# Substitutions in a nanobody against a TfoX N-terminal domain-containing protein

The target was a TfoX N-terminal domain-containing protein from Rhodospirillales.

Target sequence: MPARPPSEYVATLCEMMAPLGDLRARRMFGGYGLSIDGLTFALVAEEILYFKADDVNRGSFADLGLEPFRPMPDKPTTLSYYPPPDSALDDRDELLPWARSGFEAALRAAAKKAAKVKRR

Starting nanobody, numbered sequentially along the chain: EVQLVESGGGLVQPGGSLTLSCAASGFPLSSYAMAWYRQAPGKKRELVAGITITGLTVYMDSVKGRFTISRDNAKNSVYLQMNSLRAEDTAVYYCAAFRARRGPITVYWGQGTLVTVSS

Structure prediction before any mutation:
Amino acid sequence: MPARPPSEYVATLCEMMAPLGDLRARRMFGGYGLSIDGLTFALVAEEILYFKADDVNRGSFADLGLEPFRPMPDKPTTLSYYPPPDSALDDRDELLPWARSGFEAALRAAAKKAAKVKRR
Amino acid sequence: EVQLVESGGGLVQPGGSLTLSCAASGFPLSSYAMAWYRQAPGKKRELVAGITITGLTVYMDSVKGRFTISRDNAKNSVYLQMNSLRAEDTAVYYCAAFRARRGPITVYWGQGTLVTVSS
């Protein structure tokens, strides 16, 4: 059997965001995680793209009425990942600033995690 | 062994400029994403700027247009050009490298260099 291809949707997203760097898609249960240089900045679930957010960048999404990802639709639990506006999904020049925002959040998160773990 | 050494910090007046340098040894910096963080007294360490392996740059909002991160792979170094400095930029600045092998990312830190912006 040949290697499992990524979904056509995920492959298209990776091509649109290729100017960000060496973007990798890794299969996850129920979707994909997207990373650059080992830093996960986005996820794709049920063909919906979500970017990582934290207290610094969440307002940009919330101000547009965008809602966070709900991994279990029947529960109130959310993850701090937000979709870009629909217009950005058709325009690389609009998408890349949102993707950069997610990558910045991933960098902020990596610093906090590393400060607790001194050695691997 | 992996080592990062920052330099270029010092005392500068508001509106002034400084260039921070971070020299890497024990690994080729060209293979890792790099970033500058800073920590002011009594505050949490925060991201200032980052640069990917392919040269994409990101900045915190308050430094956009004033700070520039760059890398020089031939000198195995990363730089932070800081212009139009303000008192709130006073902090210890740290260089970081992000190493992903198989599994969780590892972050290597330098020792830090102090920048003081004061009259």
């Amino acid at each position: 059997m040949p290697a499992r291809p990524p979904s056509e949707y995920v492959a298209t997203l990776c091509e649109m965001m290729a100017p960000l760097g060496d973007l990798r898609a890794r299969r996850m249960f129920g979707g994909y995680g997207l990373s650059i240089d080992g830093l996960t900045f986005a996820l794709v679930a049920e063909e919906i793209l979500y970017f990582k957010a934290d207290d610094v960048n969440r307002g940009s999404f919330a101000d547009l009425g965008l809602e966070p990802f709900r991994p279990m639709p029947d529960k109130p639990t959310t993850l701090s990942y937000y979709p870009p506006p629909d217009s950005a999904l058709d325009d690389r020049d609009e998408l890349l600033p949102w993707a950069r925002s997610g990558f910045e959040a991933a960098l902020r998160a990596a610093a906090k995690k590393a400060a607790k773990v001194k050695r691997r | 062994e992996v080592q990062l050494v920052e330099s270029g910090g010092g005392l500068v007046q508001p509106g002034g400029s400084l260039t921070l340098s971070c020299a890497a040894s024990g690994f080729p910096l060209s293979s890792y994403a790099m970033a500058w963080y800073r920590q002011a007294p009594g505050k949490k360490r925060e991201l200032v700027a980052g640069i990917t392996i392919t040269g994409l740059t990101v900045y915190m909002d308050s430094v956009k247009g004033r700070f520039t991160i760059s890398r020089d792979n031939a000198k195995n170094s990363v730089y932070l050009q800081m212009n139009s400095l303000r008192a709130e930029d006073t902090a210890v600045y740290y260089c970081a490298a992000f190493r992903a092998r198989r599994g969780p990312i590892t972050v290597y830190w330098g020792q830090g260099t102090l920048v003081t912006v004061s009259s």

All structures and binding outcomes described here were predicted by computer, and none was measured.

Trial 1. The substitution was threonine 52 to phenylalanine, in the nanobody's CDR2, where the threonine rested against target Phe103. The variant was predicted to bind far more weakly, so the starting design remained the parent sequence. No reliable bound arrangement emerged, perhaps because an aromatic ring needed more room than this site offered.

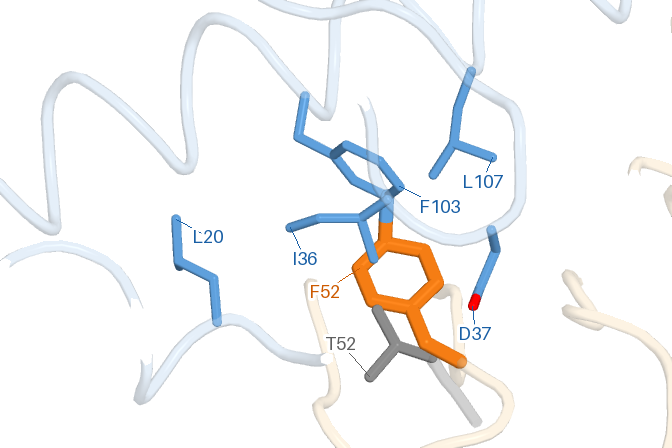
Threonine 52 (gray) to phenylalanine (orange), with target Leu20, Ile36, Asp37, Phe103 and Leu107 in blue. In every panel, a dashed line is a polar contact in that particular model; the text counts only contacts that most of the models share.

Trial 2. Also in CDR2, threonine 54 to histidine replaced a residue lying against target Gly21. Predicted binding was about the same, and the parent sequence stayed. The histidine touched both Gly21 and Asp22 in that target loop, but its longer reach brought no evident benefit.

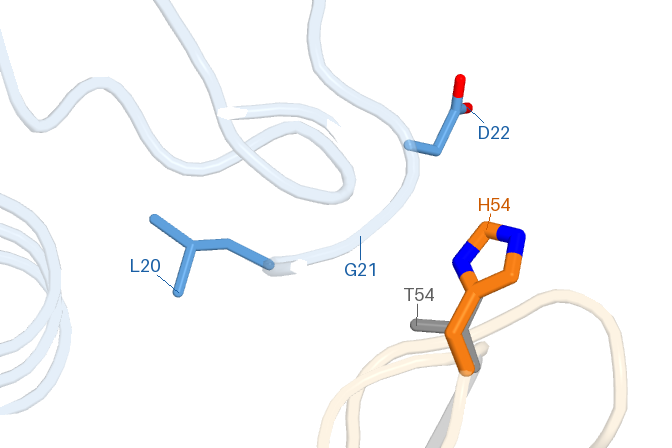
Threonine 54 to histidine, beside target Leu20, Gly21 and Asp22.

Trial 3. Tyrosine 59 to asparagine altered a CDR2 residue that only grazed target Glu104. By the score, the variant was level with the parent sequence, and it was not kept. Asparagine made equally faint contact, while nanobody Ile105 gained contact with target Gly38. The tyrosine ring apparently contributed little.

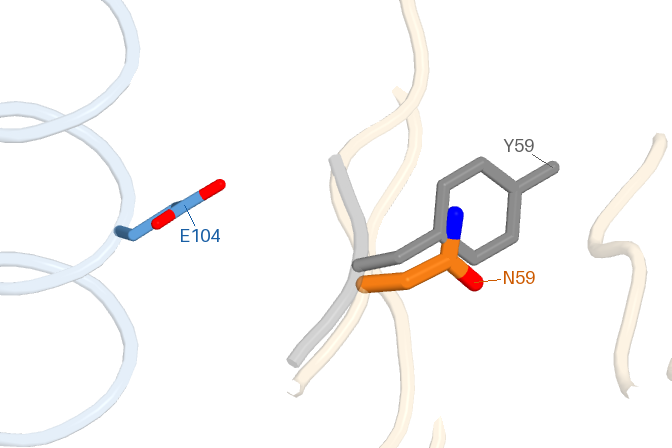
Tyrosine 59 to asparagine, near target Glu104.

Trial 4. Valine 58 to tryptophan enlarged a CDR2 side chain that sat against target Glu104. The result was far inferior by the score and was discarded. The variant could not be placed on the target with confidence, suggesting that the bulky indole did not fit against the target helix.

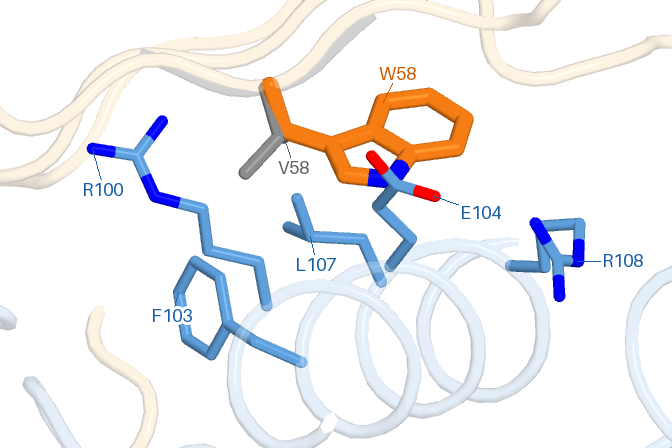
Valine 58 to tryptophan, laid onto the parent sequence's pose, with target Arg100, Phe103, Glu104, Leu107 and Arg108.

Trial 5. In CDR3, phenylalanine 98 to methionine replaced a ring that contacted target Leu39, Leu107 and Ala110. Predicted binding hardly moved, and the parent sequence was retained. Methionine kept only Leu107, while nanobody Trp109 gained contact with target Ala114. A flexible hydrophobic chain seemed an adequate substitute on this nonpolar patch.

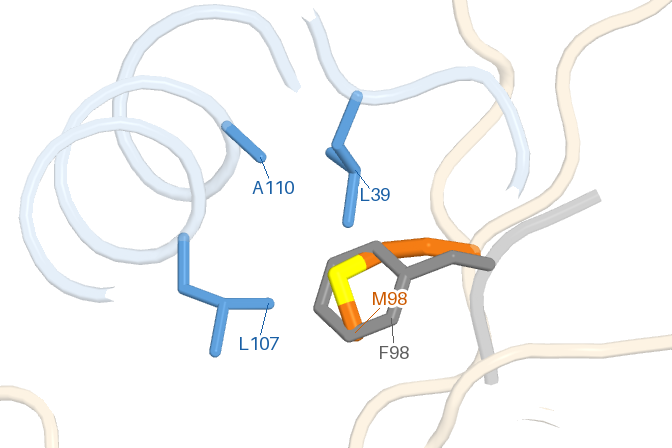
Phenylalanine 98 to methionine, with target Leu39, Leu107 and Ala110.

Trial 6. Isoleucine 53 to lysine changed a CDR2 residue that leaned on target Asp37 and hydrogen-bonded to it through the nanobody backbone. This variant was predicted to bind more tightly and became the parent sequence. Lysine preserved both interactions and added a salt bridge to Asp37, and nanobody Ile105 picked up target Gly38. Placing a positive charge beside an acidic loop was a plausible source of the gain.

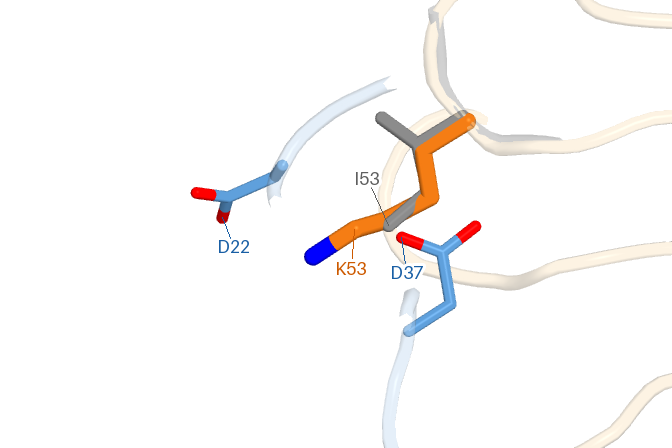
Isoleucine 53 to lysine, with target Asp22 and Asp37.

Trial 7. Threonine 52 to methionine was tried where the threonine now touched target Ile36 and Phe103. Inferior by the score, the variant was dropped. Methionine contacted target Phe103 and Leu107, but not Ile36. Elsewhere, nanobody Val107 traded target Ala114 for Lys113, and nanobody Leu47 lost target Glu104. These distant changes suggested that the longer side chain had nudged the whole interface.

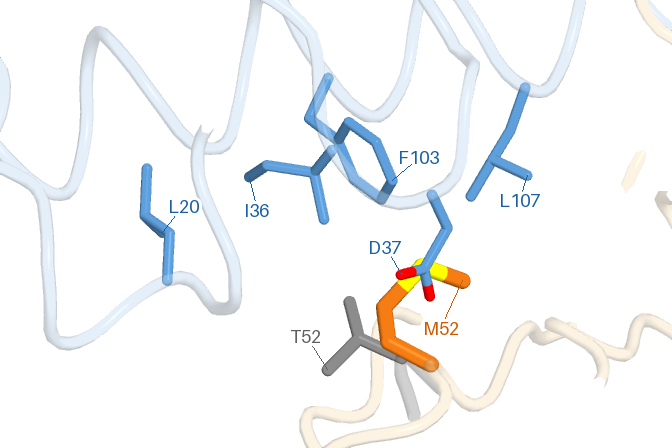
Threonine 52 to methionine, among target Leu20, Ile36, Asp37, Phe103 and Leu107.

Trial 8. Threonine 54 to alanine shortened the side chain resting on target Gly21. The variant was superior by the score and was carried forward. Alanine only brushed Gly21, and the salt bridge from nanobody Lys53 to target Asp37 disappeared. The contacts did not explain the improvement, although a small residue may have let the two loops settle together more easily.

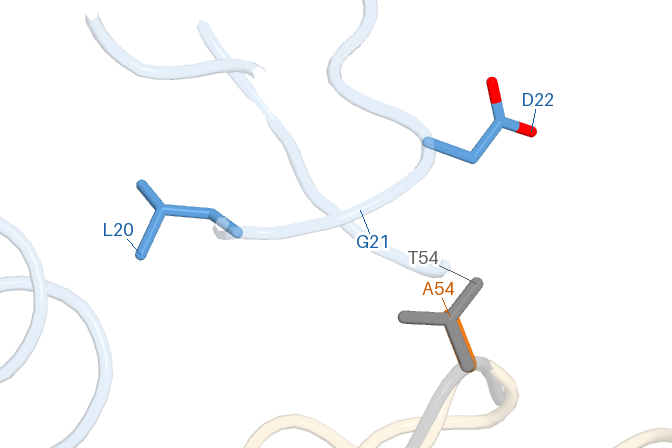
Threonine 54 to alanine, beside target Leu20, Gly21 and Asp22.

Trial 9. Valine 58 to leucine added a carbon to a side chain that now met target Arg100, Phe103 and Glu104. The nanobody was predicted to bind much more weakly, so valine stayed. Leucine held Phe103 and Glu104 but lost Arg100, and nanobody Thr52 lost target Ile36. Since both residues are hydrophobic, the likely problem was shape: leucine is longer and branches farther from the backbone.

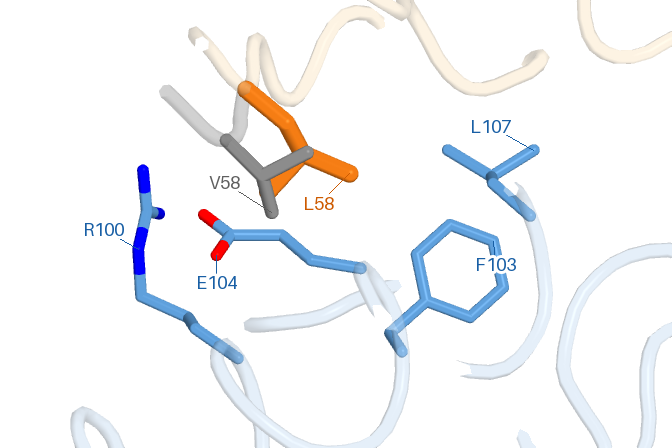
Valine 58 to leucine, with target Arg100, Phe103, Glu104 and Leu107.

Trial 10. Lysine 53 to isoleucine restored the starting residue, at a point when lysine touched target Asp37 and made a backbone hydrogen bond to it. The reversal was inferior by the score, and lysine was retained. Isoleucine made the same contacts, leaving the difference unexplained by them. Lysine may have offered some electrostatic attraction in this parent sequence even without a close salt bridge.

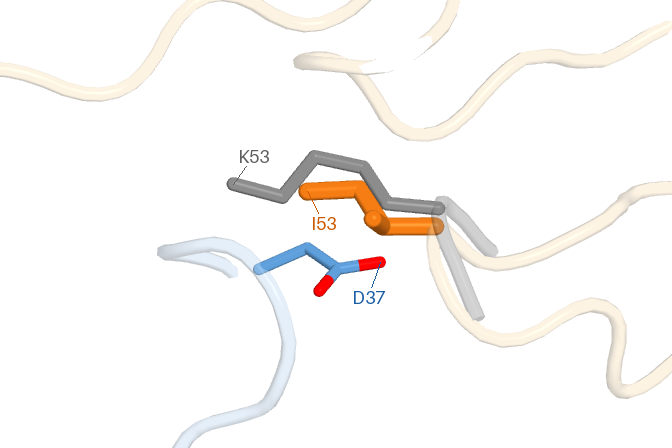
Lysine 53 to isoleucine, next to target Asp37.

Trial 11. Valine 58 to glutamine put a polar amide in place of the side chain contacting target Arg100, Phe103 and Glu104. Predicted binding fell sharply, and the substitution was rejected. There was no dependable model of the complex. Like tryptophan and leucine, glutamine extends farther than valine, which pointed to a tight limit on space across quite different chemistries.

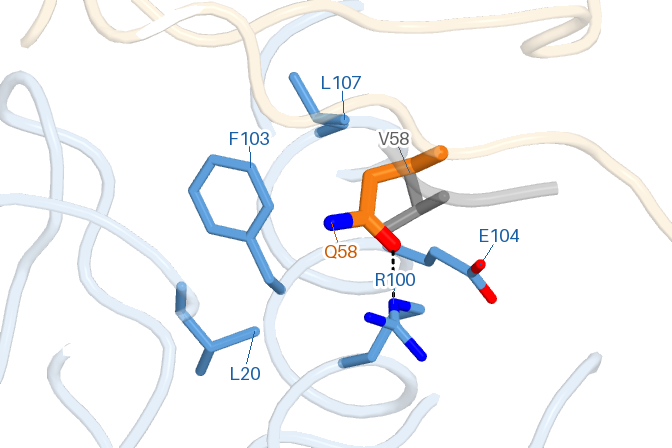
Valine 58 to glutamine, with target Leu20, Arg100, Phe103, Glu104 and Leu107.

Trial 12. Leucine 56 to glycine removed a CDR2 side chain that lay against target Leu20 and Arg100. Predicted to bind far more tightly, this variant became the new parent sequence. Glycine only skimmed target Pro19 and Leu20, but nanobody Thr52 gained a hydrogen bond to the backbone of Leu20. Less bulk, or glycine's greater backbone freedom, probably let CDR2 sit where that bond could form. A substitution can thus act through a neighbor while making little contact itself.

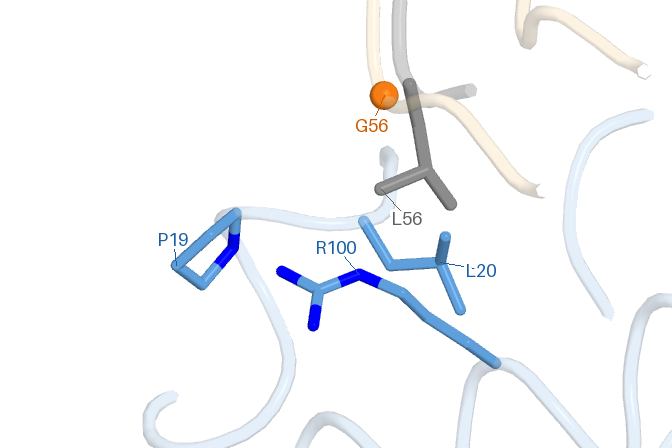
Leucine 56 to glycine, with target Pro19, Leu20 and Arg100.

Trial 13. Tyrosine 59 to aspartate introduced a negative charge where the ring had made glancing contact with target Glu104. The score was essentially unchanged, and the parent sequence stood. Aspartate formed a hydrogen bond to Glu104 through its own backbone, but also brought two negative charges close together. The bond and the repulsion may have offset each other.

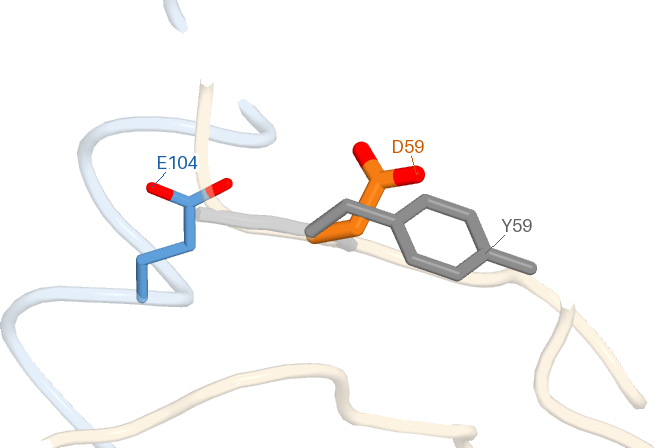
Tyrosine 59 to aspartate, near target Glu104.

Trial 14. Lysine 53 to isoleucine was repeated, now with Gly56 in the nanobody and lysine still touching target Asp37 and bonding to it through the backbone. The two designs were predicted to bind about equally, and lysine stayed. Isoleucine again preserved both interactions. The charge seemed to matter less once CDR2 had its new hydrogen bond, illustrating how a substitution's effect can depend on the surrounding sequence.

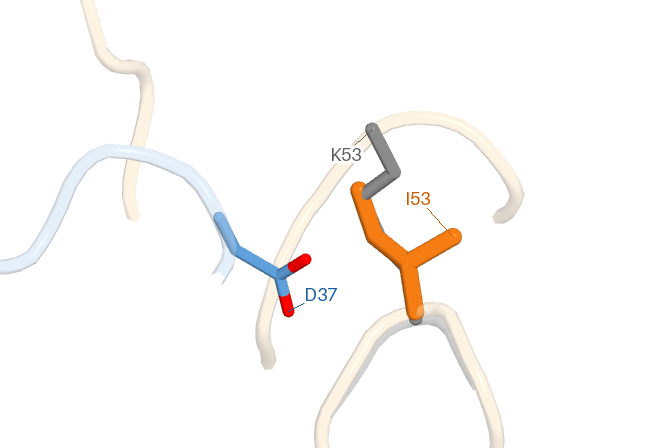
Lysine 53 to isoleucine, with target Asp37.

Trial 15. Phenylalanine 98 to valine shrank the CDR3 residue spanning target Leu39, Leu107 and Ala110. Neither superior nor inferior by the score, the variant was not adopted. Valine reached only Leu39, so the ring's wider coverage appeared dispensable.

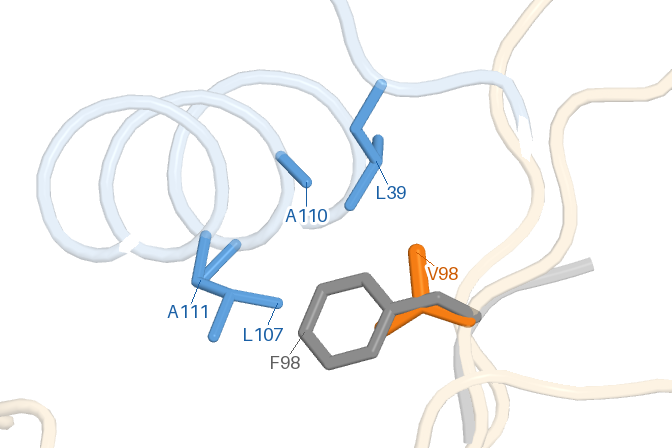
Phenylalanine 98 to valine, with target Leu39, Leu107, Ala110 and Ala111.

Trial 16. Threonine 52 to isoleucine replaced a residue that hydrogen-bonded to the backbone of target Leu20 and nestled among Leu20, Ile36 and Phe103. The variant was predicted to bind far more weakly and was set aside. Isoleucine retained Ile36 and Phe103 but lost both interactions with Leu20, while nanobody Ile105 lost target Ala110. Isoleucine branches like threonine but is larger and has no hydroxyl, and both differences probably counted.

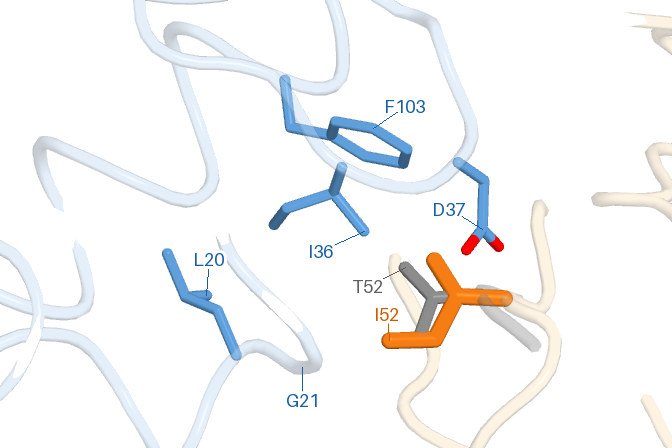
Threonine 52 to isoleucine, among target Leu20, Gly21, Ile36, Asp37 and Phe103.

Trial 17. In CDR1, alanine 33 to phenylalanine added a ring to a residue that abutted target Asp37. This design was greatly inferior by the score, and alanine was kept. Its position on the target was uncertain. A space suited to a methyl group probably could not hold a large nonpolar ring next to the acidic loop.

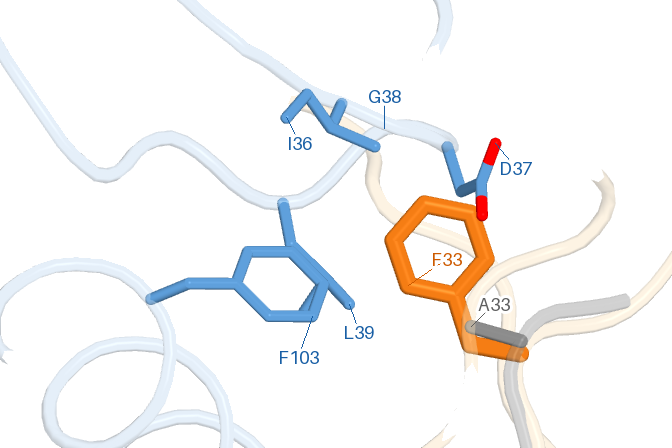
Alanine 33 to phenylalanine, laid onto the parent sequence's pose, with target Ile36, Asp37, Gly38, Leu39 and Phe103.

Trial 18. Phenylalanine 98 to methionine was tried again in the current parent sequence, where the ring still met target Leu39, Leu107 and Ala110. Predicted binding stayed about the same, and phenylalanine remained. Methionine touched only Leu107, which also gained a packing contact from nanobody Tyr37. The position again seemed tolerant of different hydrophobic shapes.

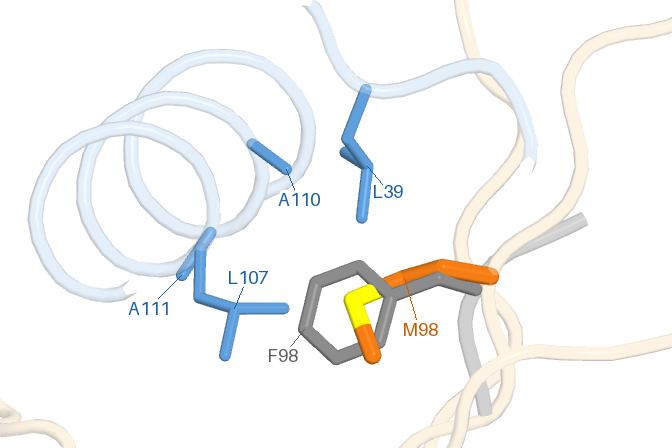
Phenylalanine 98 to methionine, with target Leu39, Leu107, Ala110 and Ala111.

The best design combined isoleucine 53 to lysine, threonine 54 to alanine and leucine 56 to glycine, all in CDR2. It was predicted to bind far more tightly than the starting nanobody, and its interface was modelled with confidence.

Final sequence: EVQLVESGGGLVQPGGSLTLSCAASGFPLSSYAMAWYRQAPGKKRELVAGITKAGGTVYMDSVKGRFTISRDNAKNSVYLQMNSLRAEDTAVYYCAAFRARRGPITVYWGQGTLVTVSS

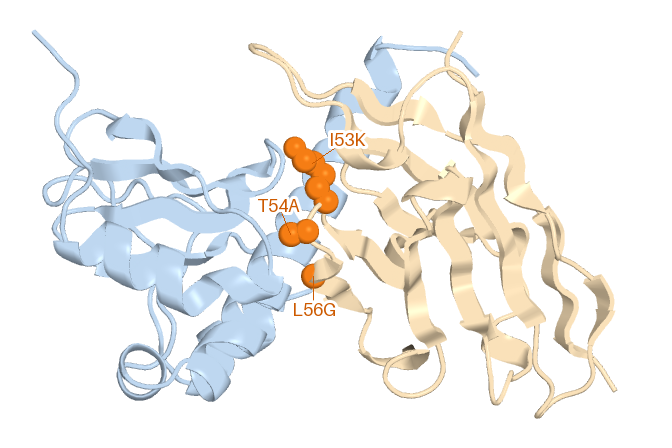
The whole final complex, with the target pale blue, the nanobody pale orange and the side chains that differ from the start as orange spheres.

For this target, the predictions favored a compact CDR2 fitted against the target loops around Gly21 and Asp37 and the helix bearing Phe103. On the nanobody, they preferred a small, hydroxyl-bearing threonine at 52, a short, branched valine at 58 and alanine at 33 in CDR1. They also favored alanine at 54 and especially glycine at 56. Lysine suited position 53, beside target Asp37, although its advantage faded once Gly56 was present.

The rest of the modelled interface was largely hydrophobic. Nanobody framework residues Tyr37, Leu47 and Trp109 lined the target helix from Glu104 to Ala111, with Tyr37 hydrogen-bonded to the backbone of target Leu107. CDR3 residues Phe98, Ala100, Ile105 and Val107 covered target Gly38, Leu39, Leu107, Ala110 and Ala114. Of these nanobody positions only 98 was varied, and it accepted methionine or valine, much as the peripheral position 59 accepted smaller polar residues. Above all, the predictions argued against larger side chains at nanobody positions 33, 52 and 58, even for a step as modest as valine to leucine.